Designing a nanobody against a YlbF family regulator

The target, a YlbF family regulator: MNVMELAAELGKMIKADPRIEELNRARAAYEADKELQAAVNEYNAQSEALNQEYRKDTPDQEFLKLIEERIHALYKQISMNVNMVALNAAQDAVNSFMNEVNGEITYQITGERPCTHDCSTCSGCEH

The starting nanobody, numbered sequentially along its chain: QVQLQESGGGLVQAGGSLRLSCAASGRTSSILLMGWFRQAPGKEREFVATIFPRTGSTYYTDSVKGRFTISRDNAKNTVYLQMNSLKPDDTAVYYCAALGGLSGSTDGGGFQIYWGQGTQVTVSS

A model of the two together, with the target as the first chain:
Amino acid sequence: MNVMELAAELGKMIKADPRIEELNRARAAYEADKELQAAVNEYNAQSEALNQEYRKDTPDQEFLKLIEERIHALYKQISMNVNMVALNAAQDAVNSFMNEVNGEITYQITGERPCTHDCSTCSGCEH
Amino acid sequence: QVQLQESGGGLVQAGGSLRLSCAASGRTSSILLMGWFRQAPGKEREFVATIFPRTGSTYYTDSVKGRFTISRDNAKNTVYLQMNSLKPDDTAVYYCAALGGLSGSTDGGGFQIYWGQGTQVTVSS
Repeated sequence: MNVMELAAELGKMIKADPRIEELNRARAAYEADKELQAAVNEYNAQSEALNQEYRKDTPDQEFLKLIEERIHALYKQISMNVNMVALNAAQDAVNSFMNEVNGEITYQITGERPCTHDCSTCSGCEH
Repeated sequence: QVQLQESGGGLVQAGGSLRLSCAASGRTSSILLMGWFRQAPGKEREFVATIFPRTGSTYYTDSVKGRFTISRDNAKNTVYLQMNSLKPDDTAVYYCAALGGLSGSTDGGGFQIYWGQGTQVTVSS
């Protein structure tokens, strides 16, 4: 089996990992949450309106305040939504998993593992 | 494409003060707002404070009003959280967050918050 064939098998095994399955579920739930999607869509529209007003020579200060208040409310709503929280957690789990995979590959090439967030177990994290 | 670096955490006695810093780098011109969240052991992450860097507008969760002040240094792309009259209940990992002005996407990754790695704040009685 050559290097490219091994890489293909690794990709298939990664695709089947429970963390990837949870990411797929969380992304589907994120996309299906109509209230969340409406909030994200409004956030994007309000962000564009804010940027347009910022670019004016004499921005309307009352309008700026209203848009900023709405963006802040949307930011809180979106950040605390259960499906957004689940998606963020699933992304973090996949990122951590992929870092472990990359760390093993690096170890096999160099004999040294990259640091993780736990510096007490990594030789490269000192200082 | 925004990286956030927190600093300023530590151990402090109740009633004390700490100042957290969050320096942003990368595509910082797209940042609309920055803020702080915190997560205590066994609890969900909660909102603490937000600032709009362009105008200086600030928002706080009720439990920190009058004790915490968020501020900015736009020349350094840095926000600060001045924490006064600290209580043991303020013990948590504090995370810096930034939001850019995202345009137009509703696919599965359309809304994106940039997070720092966190800085520990411990308030002893």

The structures here are computed rather than measured, so every effect on binding is a prediction.

What happens with asparagine in place of Asp107, in the nanobody's CDR3? The replacement is predicted to be tolerated. Neither side chain keeps steady contact with the target, so the lost charge seems to matter little. The starting sequence remains the working design.

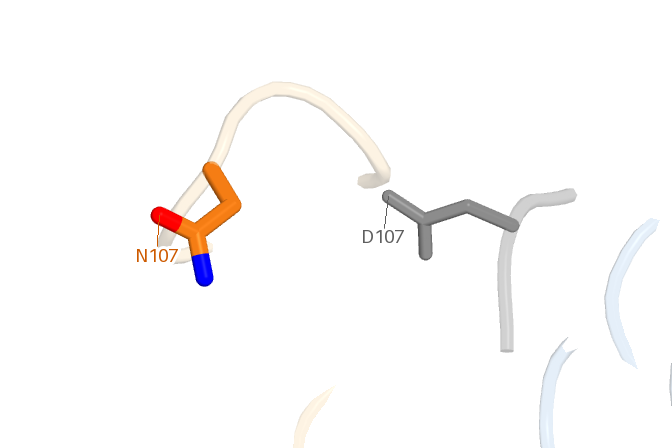
Asparagine in place of Asp107, with the old binder overlaid on the new pose, the old side chain gray, the new one orange, and no target residue (blue in these close-ups) near enough to draw. Each close-up shows one of several predicted models, with close polar atoms joined by dashes; the text follows the consensus of the predictions, so the two can differ.

How about tyrosine in place of Gly104, in the same loop? Predicted binding is essentially unchanged. Like the glycine, the ring finds no lasting partner, although the binder's nearby Leu102 gains contact with the target's Glu48. Gly104 stays.

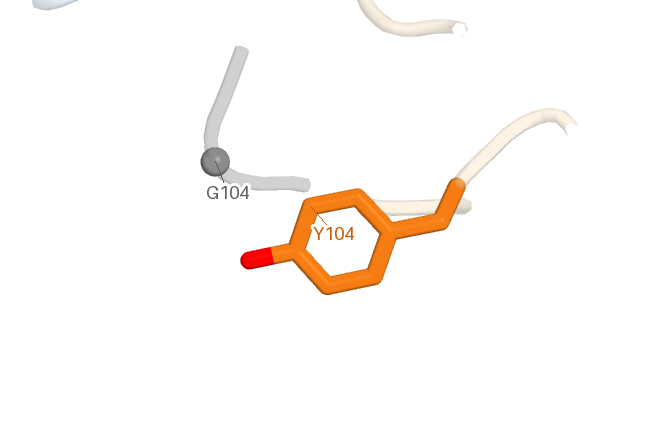
Tyrosine in place of Gly104, with the old binder overlaid on the new pose and no target residue close enough to show.

What do glutamine in place of Phe52 and phenylalanine in place of Tyr59 do to CDR2? Together they are predicted to be severely damaging. Phe52 normally rests against the target's Leu50, Glu68 and Ile71, and Tyr59 against its Glu69 and His72. The candidate cannot be placed reliably and is dropped. A polar amide probably suits the greasy leucine and isoleucine poorly, but the missing tyrosine hydroxyl could also matter.

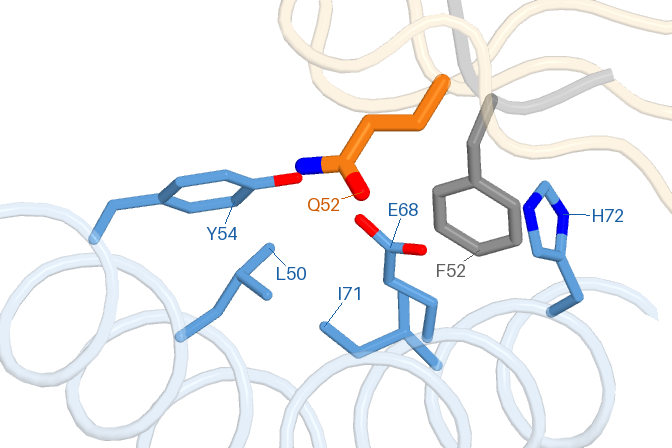
Glutamine in place of Phe52, with the target's Leu50, Tyr54, Glu68, Ile71 and His72.

And tyrosine in place of Phe52, with aspartate in place of Thr55? This candidate is expected to be a much weaker binder and is set aside. The original Thr55 touches the target's Tyr54 and hydrogen-bonds to its Glu68. Aspartate might repel that glutamate, or the added hydroxyl at 52 might not fit. With no dependable pose, both remain guesses.

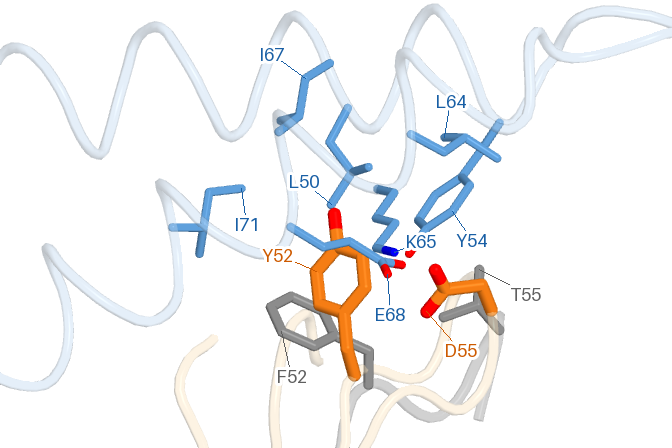
Tyrosine in place of Phe52 and aspartate in place of Thr55, overlaid on the earlier pose near the target's Leu50, Tyr54, Glu68 and Ile71.

Back in CDR3, what comes of lysine in place of Gly108 and methionine in place of Gly109? The pair is predicted to be tolerated. Neither glycine had a steady partner. The lysine finds none either, while the methionine reaches the target's Tyr30 and Leu87. That plausible hydrophobic contact brings no clear gain, and the glycines stay.

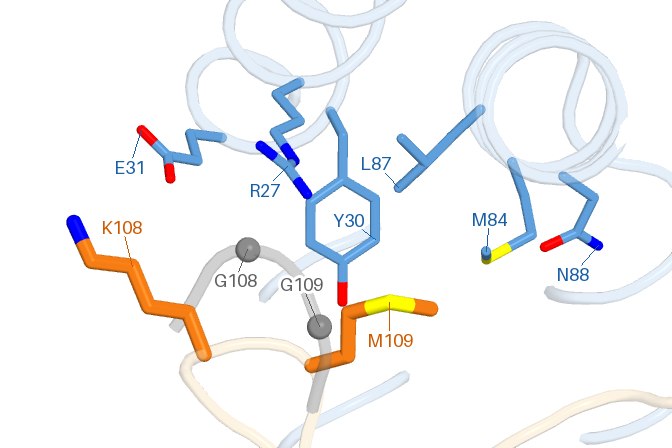
Lysine in place of Gly108 and methionine in place of Gly109, with target residues including Arg27, Tyr30 and Leu87.

How does the design fare with phenylalanine in place of Leu32, in CDR1, and alanine in place of Leu102, in CDR3? It is predicted to bind about as well as before. Leu32 touched the target's Ser47, and the larger ring also reaches Tyr43, Leu50 and Ile71. Leu102 only grazed the target's Asn44, whereas alanine sits against it and forms a backbone hydrogen bond with Ser47. More contact need not mean better predicted binding, and neither replacement is kept.

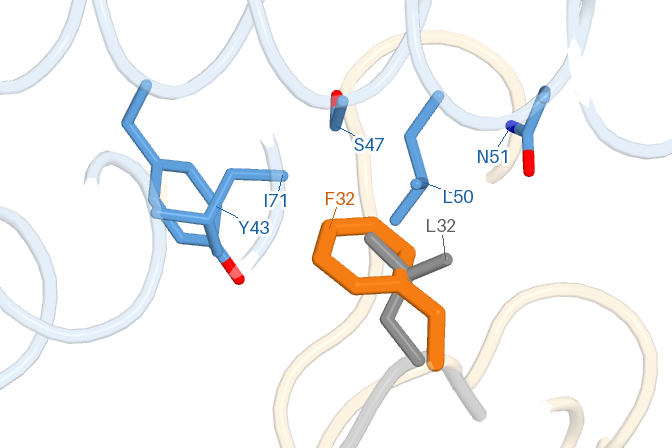
Phenylalanine in place of Leu32, with the target's Tyr43, Ser47, Leu50, Asn51 and Ile71.

What if CDR2 carries asparagine in place of both Thr50 and Arg54? Little change in binding is expected. Where Thr50 leaned on the target's His72, the amide hydrogen-bonds to it and touches Tyr75. The binder's new Asn54 meets the target's Tyr54, as arginine did. Both positions seem to accept another polar residue, and the working design stands.

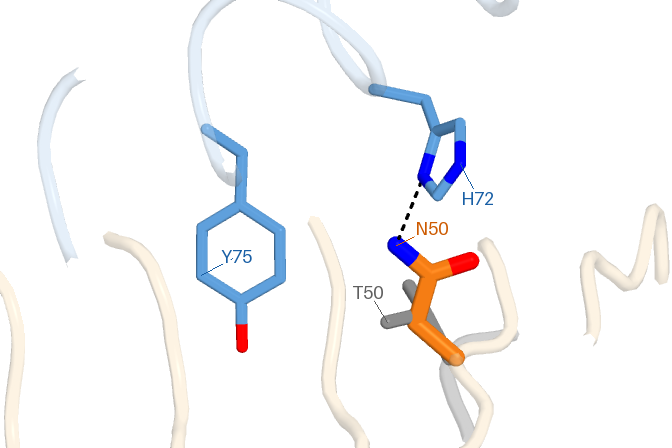
Asparagine in place of Thr50, with the target's His72 and Tyr75.

What follows from aspartate in place of Phe52 and proline in place of Tyr59? The candidate is predicted to bind far worse and is discarded. Its position on the target is uncertain, but chemistry offers two suspects. Aspartate brings negative charge toward the target's Leu50, Ile71 and Glu68, while proline removes the ring beside its His72 and may distort the binder's strand.

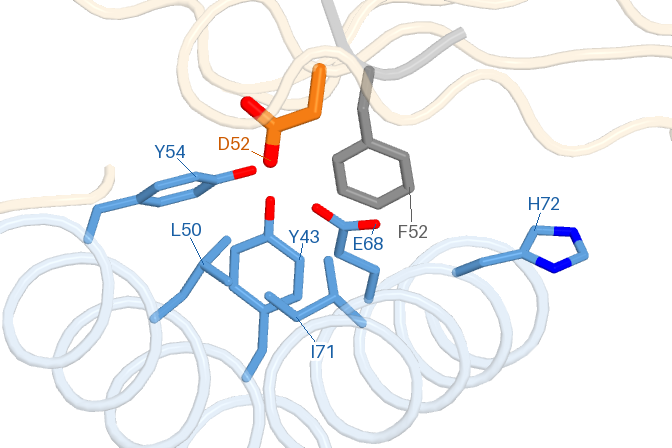
Aspartate in place of Phe52, with target residues including Leu50, Glu68, Ile71 and His72.

What about leucine in place of Phe52, with proline in place of Gly109? The combination is predicted to be very damaging, so it is not kept. No trustworthy pose emerges. Leucine is hydrophobic but may fit the target's Leu50 and Ile71 less well than a flat ring. Alternatively, proline may bend CDR3 unfavorably, even though Gly109 had no steady contact.

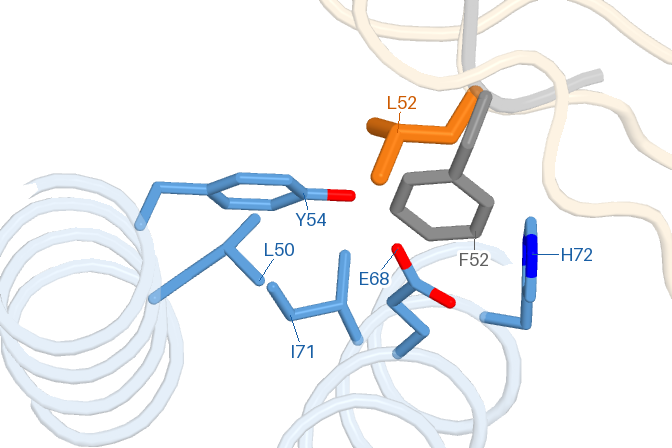
Leucine in place of Phe52, with the target's Leu50, Tyr54, Glu68, Ile71 and His72.

Where do tyrosine in place of Leu33, in CDR1, and phenylalanine in place of Asp107 leave us? The result is expected to be a weaker binder, and it is passed over. Leu33 lay against the target's Tyr75, while Asp107 had no regular partner. A bulkier residue at 33 may crowd that tyrosine, but the pose is too uncertain to tell which replacement is responsible.

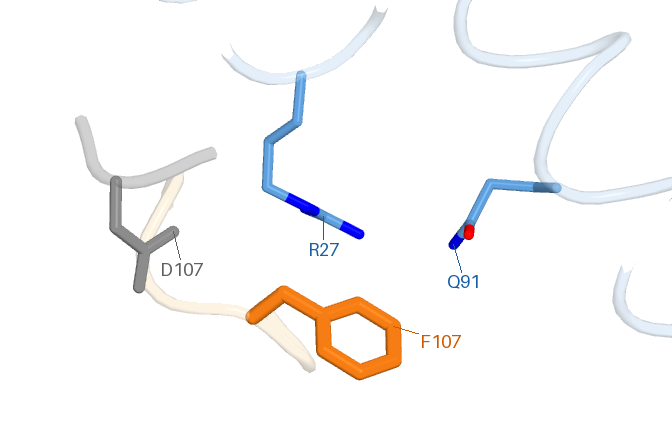
Phenylalanine in place of Asp107, overlaid on the earlier pose near the target's Arg27 and Gln91.

What does leucine in place of Gly101 do in CDR3? It is predicted to be advantageous. Glycine made no steady contact, whereas leucine lies against the target's Ser47, Glu48 and Asn51. Even polar residues have carbon surfaces, and the leucine probably helps by covering this stretch of helix. Because it is the sole replacement, it earns the credit, and this candidate becomes the working design.

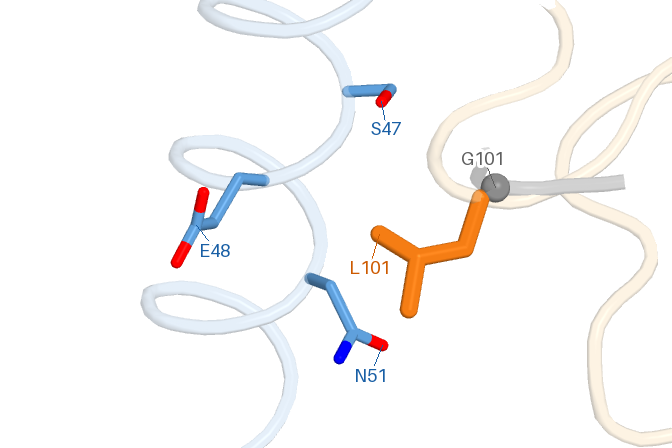
Leucine in place of Gly101, with the target's Ser47, Glu48 and Asn51.

With Leu101 on board, what is the effect of phenylalanine in place of Leu32 and glycine in place of Tyr59? Predicted binding is far worse, and both are rejected. The model cannot settle on a pose. Phe32, near the target's Ser47, was tolerated in another setting, so suspicion falls mainly on glycine, which leaves no side chain to meet the target's Glu69 and His72.

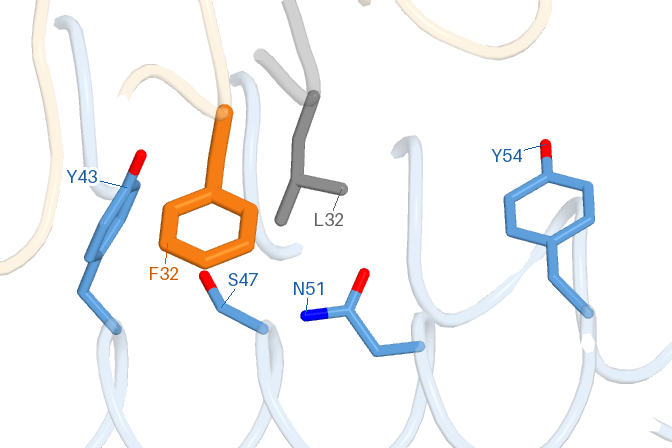
Phenylalanine in place of Leu32, with the target's Tyr43, Ser47, Asn51 and Tyr54.

How do tryptophan in place of Phe52 and serine in place of Arg54 work out? This candidate is expected to be a far weaker binder and goes no further. In the working design, Phe52 touches the target's Leu50, Glu68, Ile71 and His72, while Arg54 lies along the target's Tyr54 and hydrogen-bonds to its backbone. Tryptophan may be too large or serine too short, though no reliable pose shows which.

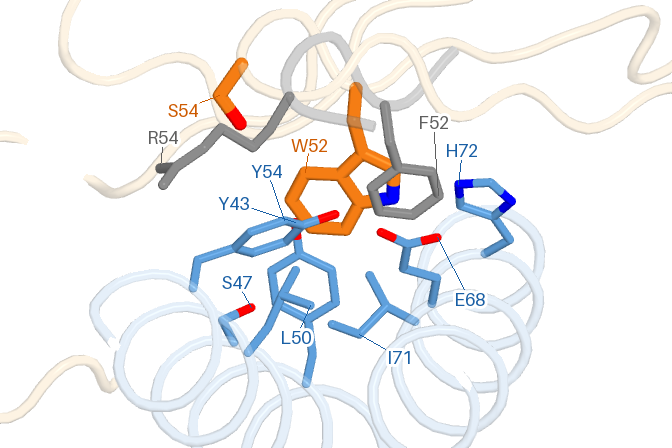
Tryptophan in place of Phe52 and serine in place of Arg54, with target residues including Leu50, Tyr54, Glu68 and Ile71.

What happens with histidine in place of Tyr59 alone? The candidate is predicted to bind worse. Histidine touches the target's Glu69 and His72 just as tyrosine did, so the contacts do not explain the loss. Perhaps the smaller, more polar ring covers them less well. Tyr59 is retained.

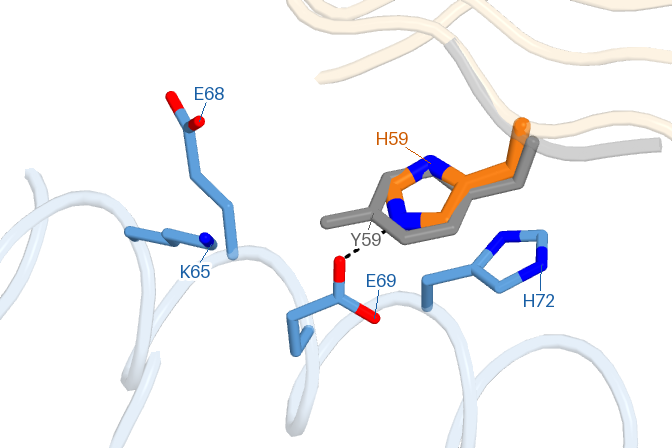
Histidine in place of Tyr59, with the target's Lys65, Glu68, Glu69 and His72.

And lysine in place of Arg54? This replacement is predicted to be tolerated. Lysine still lies against the target's Tyr54 but gives up the hydrogen bond to its backbone, and the binder's Thr50 loses its packing with the target's His72. Neither loss appears costly here. With nothing gained, arginine stays.

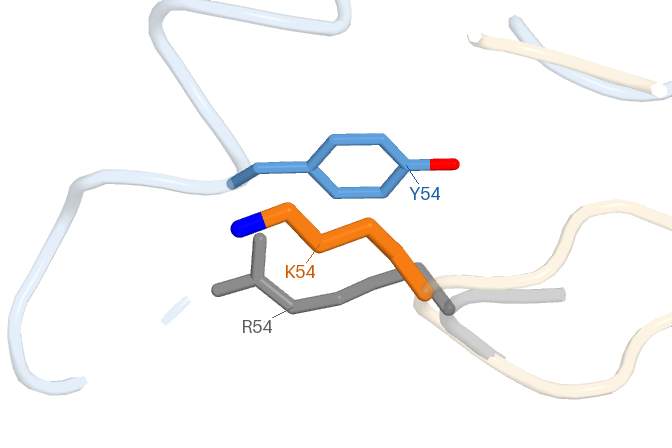
Lysine in place of the binder's Arg54, with the target's Tyr54.

What comes of arginine in place of Ser57, in CDR2, and asparagine in place of Leu102? The candidate is expected to be a stronger binder. Serine hydrogen-bonded to the target's Glu68, while arginine forms a salt bridge with it and reaches Lys65. Asn102 keeps the backbone hydrogen bond with the target's Ser47 but lacks leucine's contact with Asn44, and the binder's Thr50 again loses its packing with His72. The charge pair is a plausible source of the gain, although neither replacement is tested alone. Both join the working design.

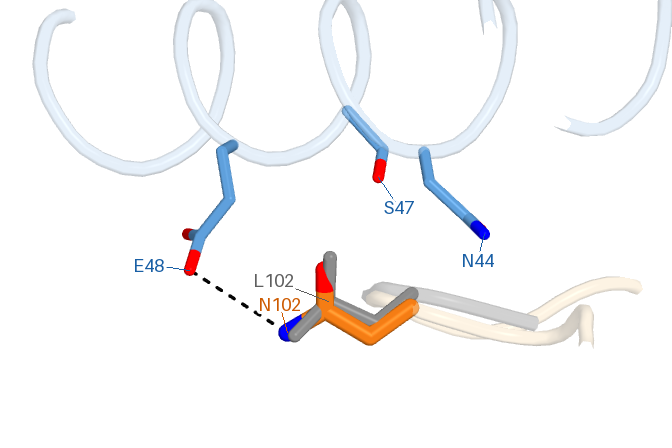
Asparagine in place of Leu102, with the target's Asn44, Ser47 and Glu48.

What about lysine in place of Thr55, with leucine in place of Ala97 at the base of CDR3? The pair is predicted to be highly damaging. Despite its positive charge, lysine loses threonine's hydrogen bond and contact with the target's Glu68, touching its Tyr54 instead. Leucine meets the target's Tyr75, as alanine did. Elsewhere, the binder's Leu32 and Thr50 gain contacts, but its Arg54 and Gly104 lose hydrogen bonds to the target's Tyr54 and Asn44. Either larger side chain may have shifted the fit, and neither is kept.

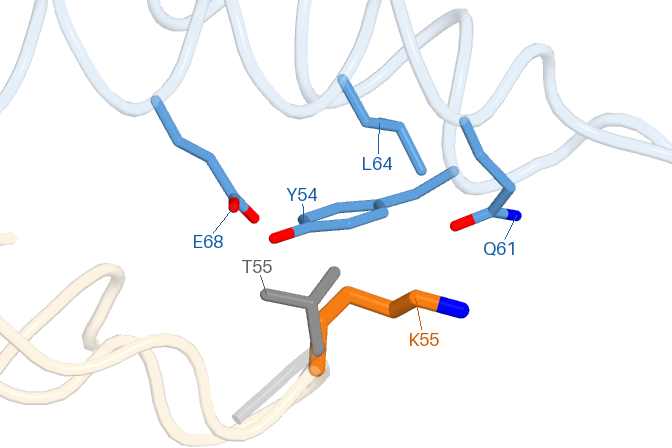
Lysine in place of Thr55, with the target's Tyr54, Gln61, Leu64 and Glu68.

The best design overall therefore carries Arg57, Leu101 and Asn102. It is predicted to bind far better than the start, with moderate confidence in the modeled interface.

Its sequence: QVQLQESGGGLVQAGGSLRLSCAASGRTSSILLMGWFRQAPGKEREFVATIFPRTGRTYYTDSVKGRFTISRDNAKNTVYLQMNSLKPDDTAVYYCAALGLNSGSTDGGGFQIYWGQGTQVTVSS

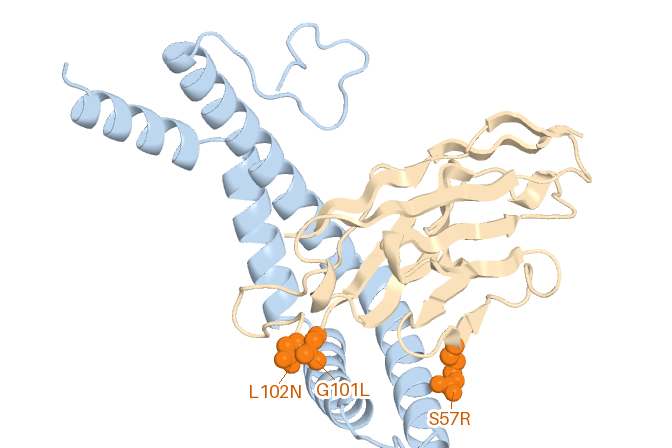
The whole final complex, with the target pale blue, the binder pale orange and the side chains that differ from the start as orange spheres.

So what does this target want? The predictions favor hydrophobic side chains against its helices: the binder's Leu33, Phe37 and Leu99 around the target's Tyr75, Phe47 against His72 and Lys76, and Phe111 against Val40, Tyr43, Ile78 and Met84. Of these, only Leu33 was varied, so the rest are supported by the modeled structure alone. Leucine at binder position 101, covering the target's Ser47, Glu48 and Asn51, is the clearest single gain.

In CDR2, the predictions favor phenylalanine at 52, tyrosine at 59, and short, hydrogen-bonding Thr55 beside positively charged Arg57 at the target's Glu68. They argue against replacing Phe52, Thr55 or Tyr59, since every candidate that did so lost ground, though only histidine at 59 was tested alone. Binder positions 50 and 54 accept some other polar residues, and 102 seems to work mainly through its backbone. Extra bulk at 104, 108 or 109 brings no predicted benefit.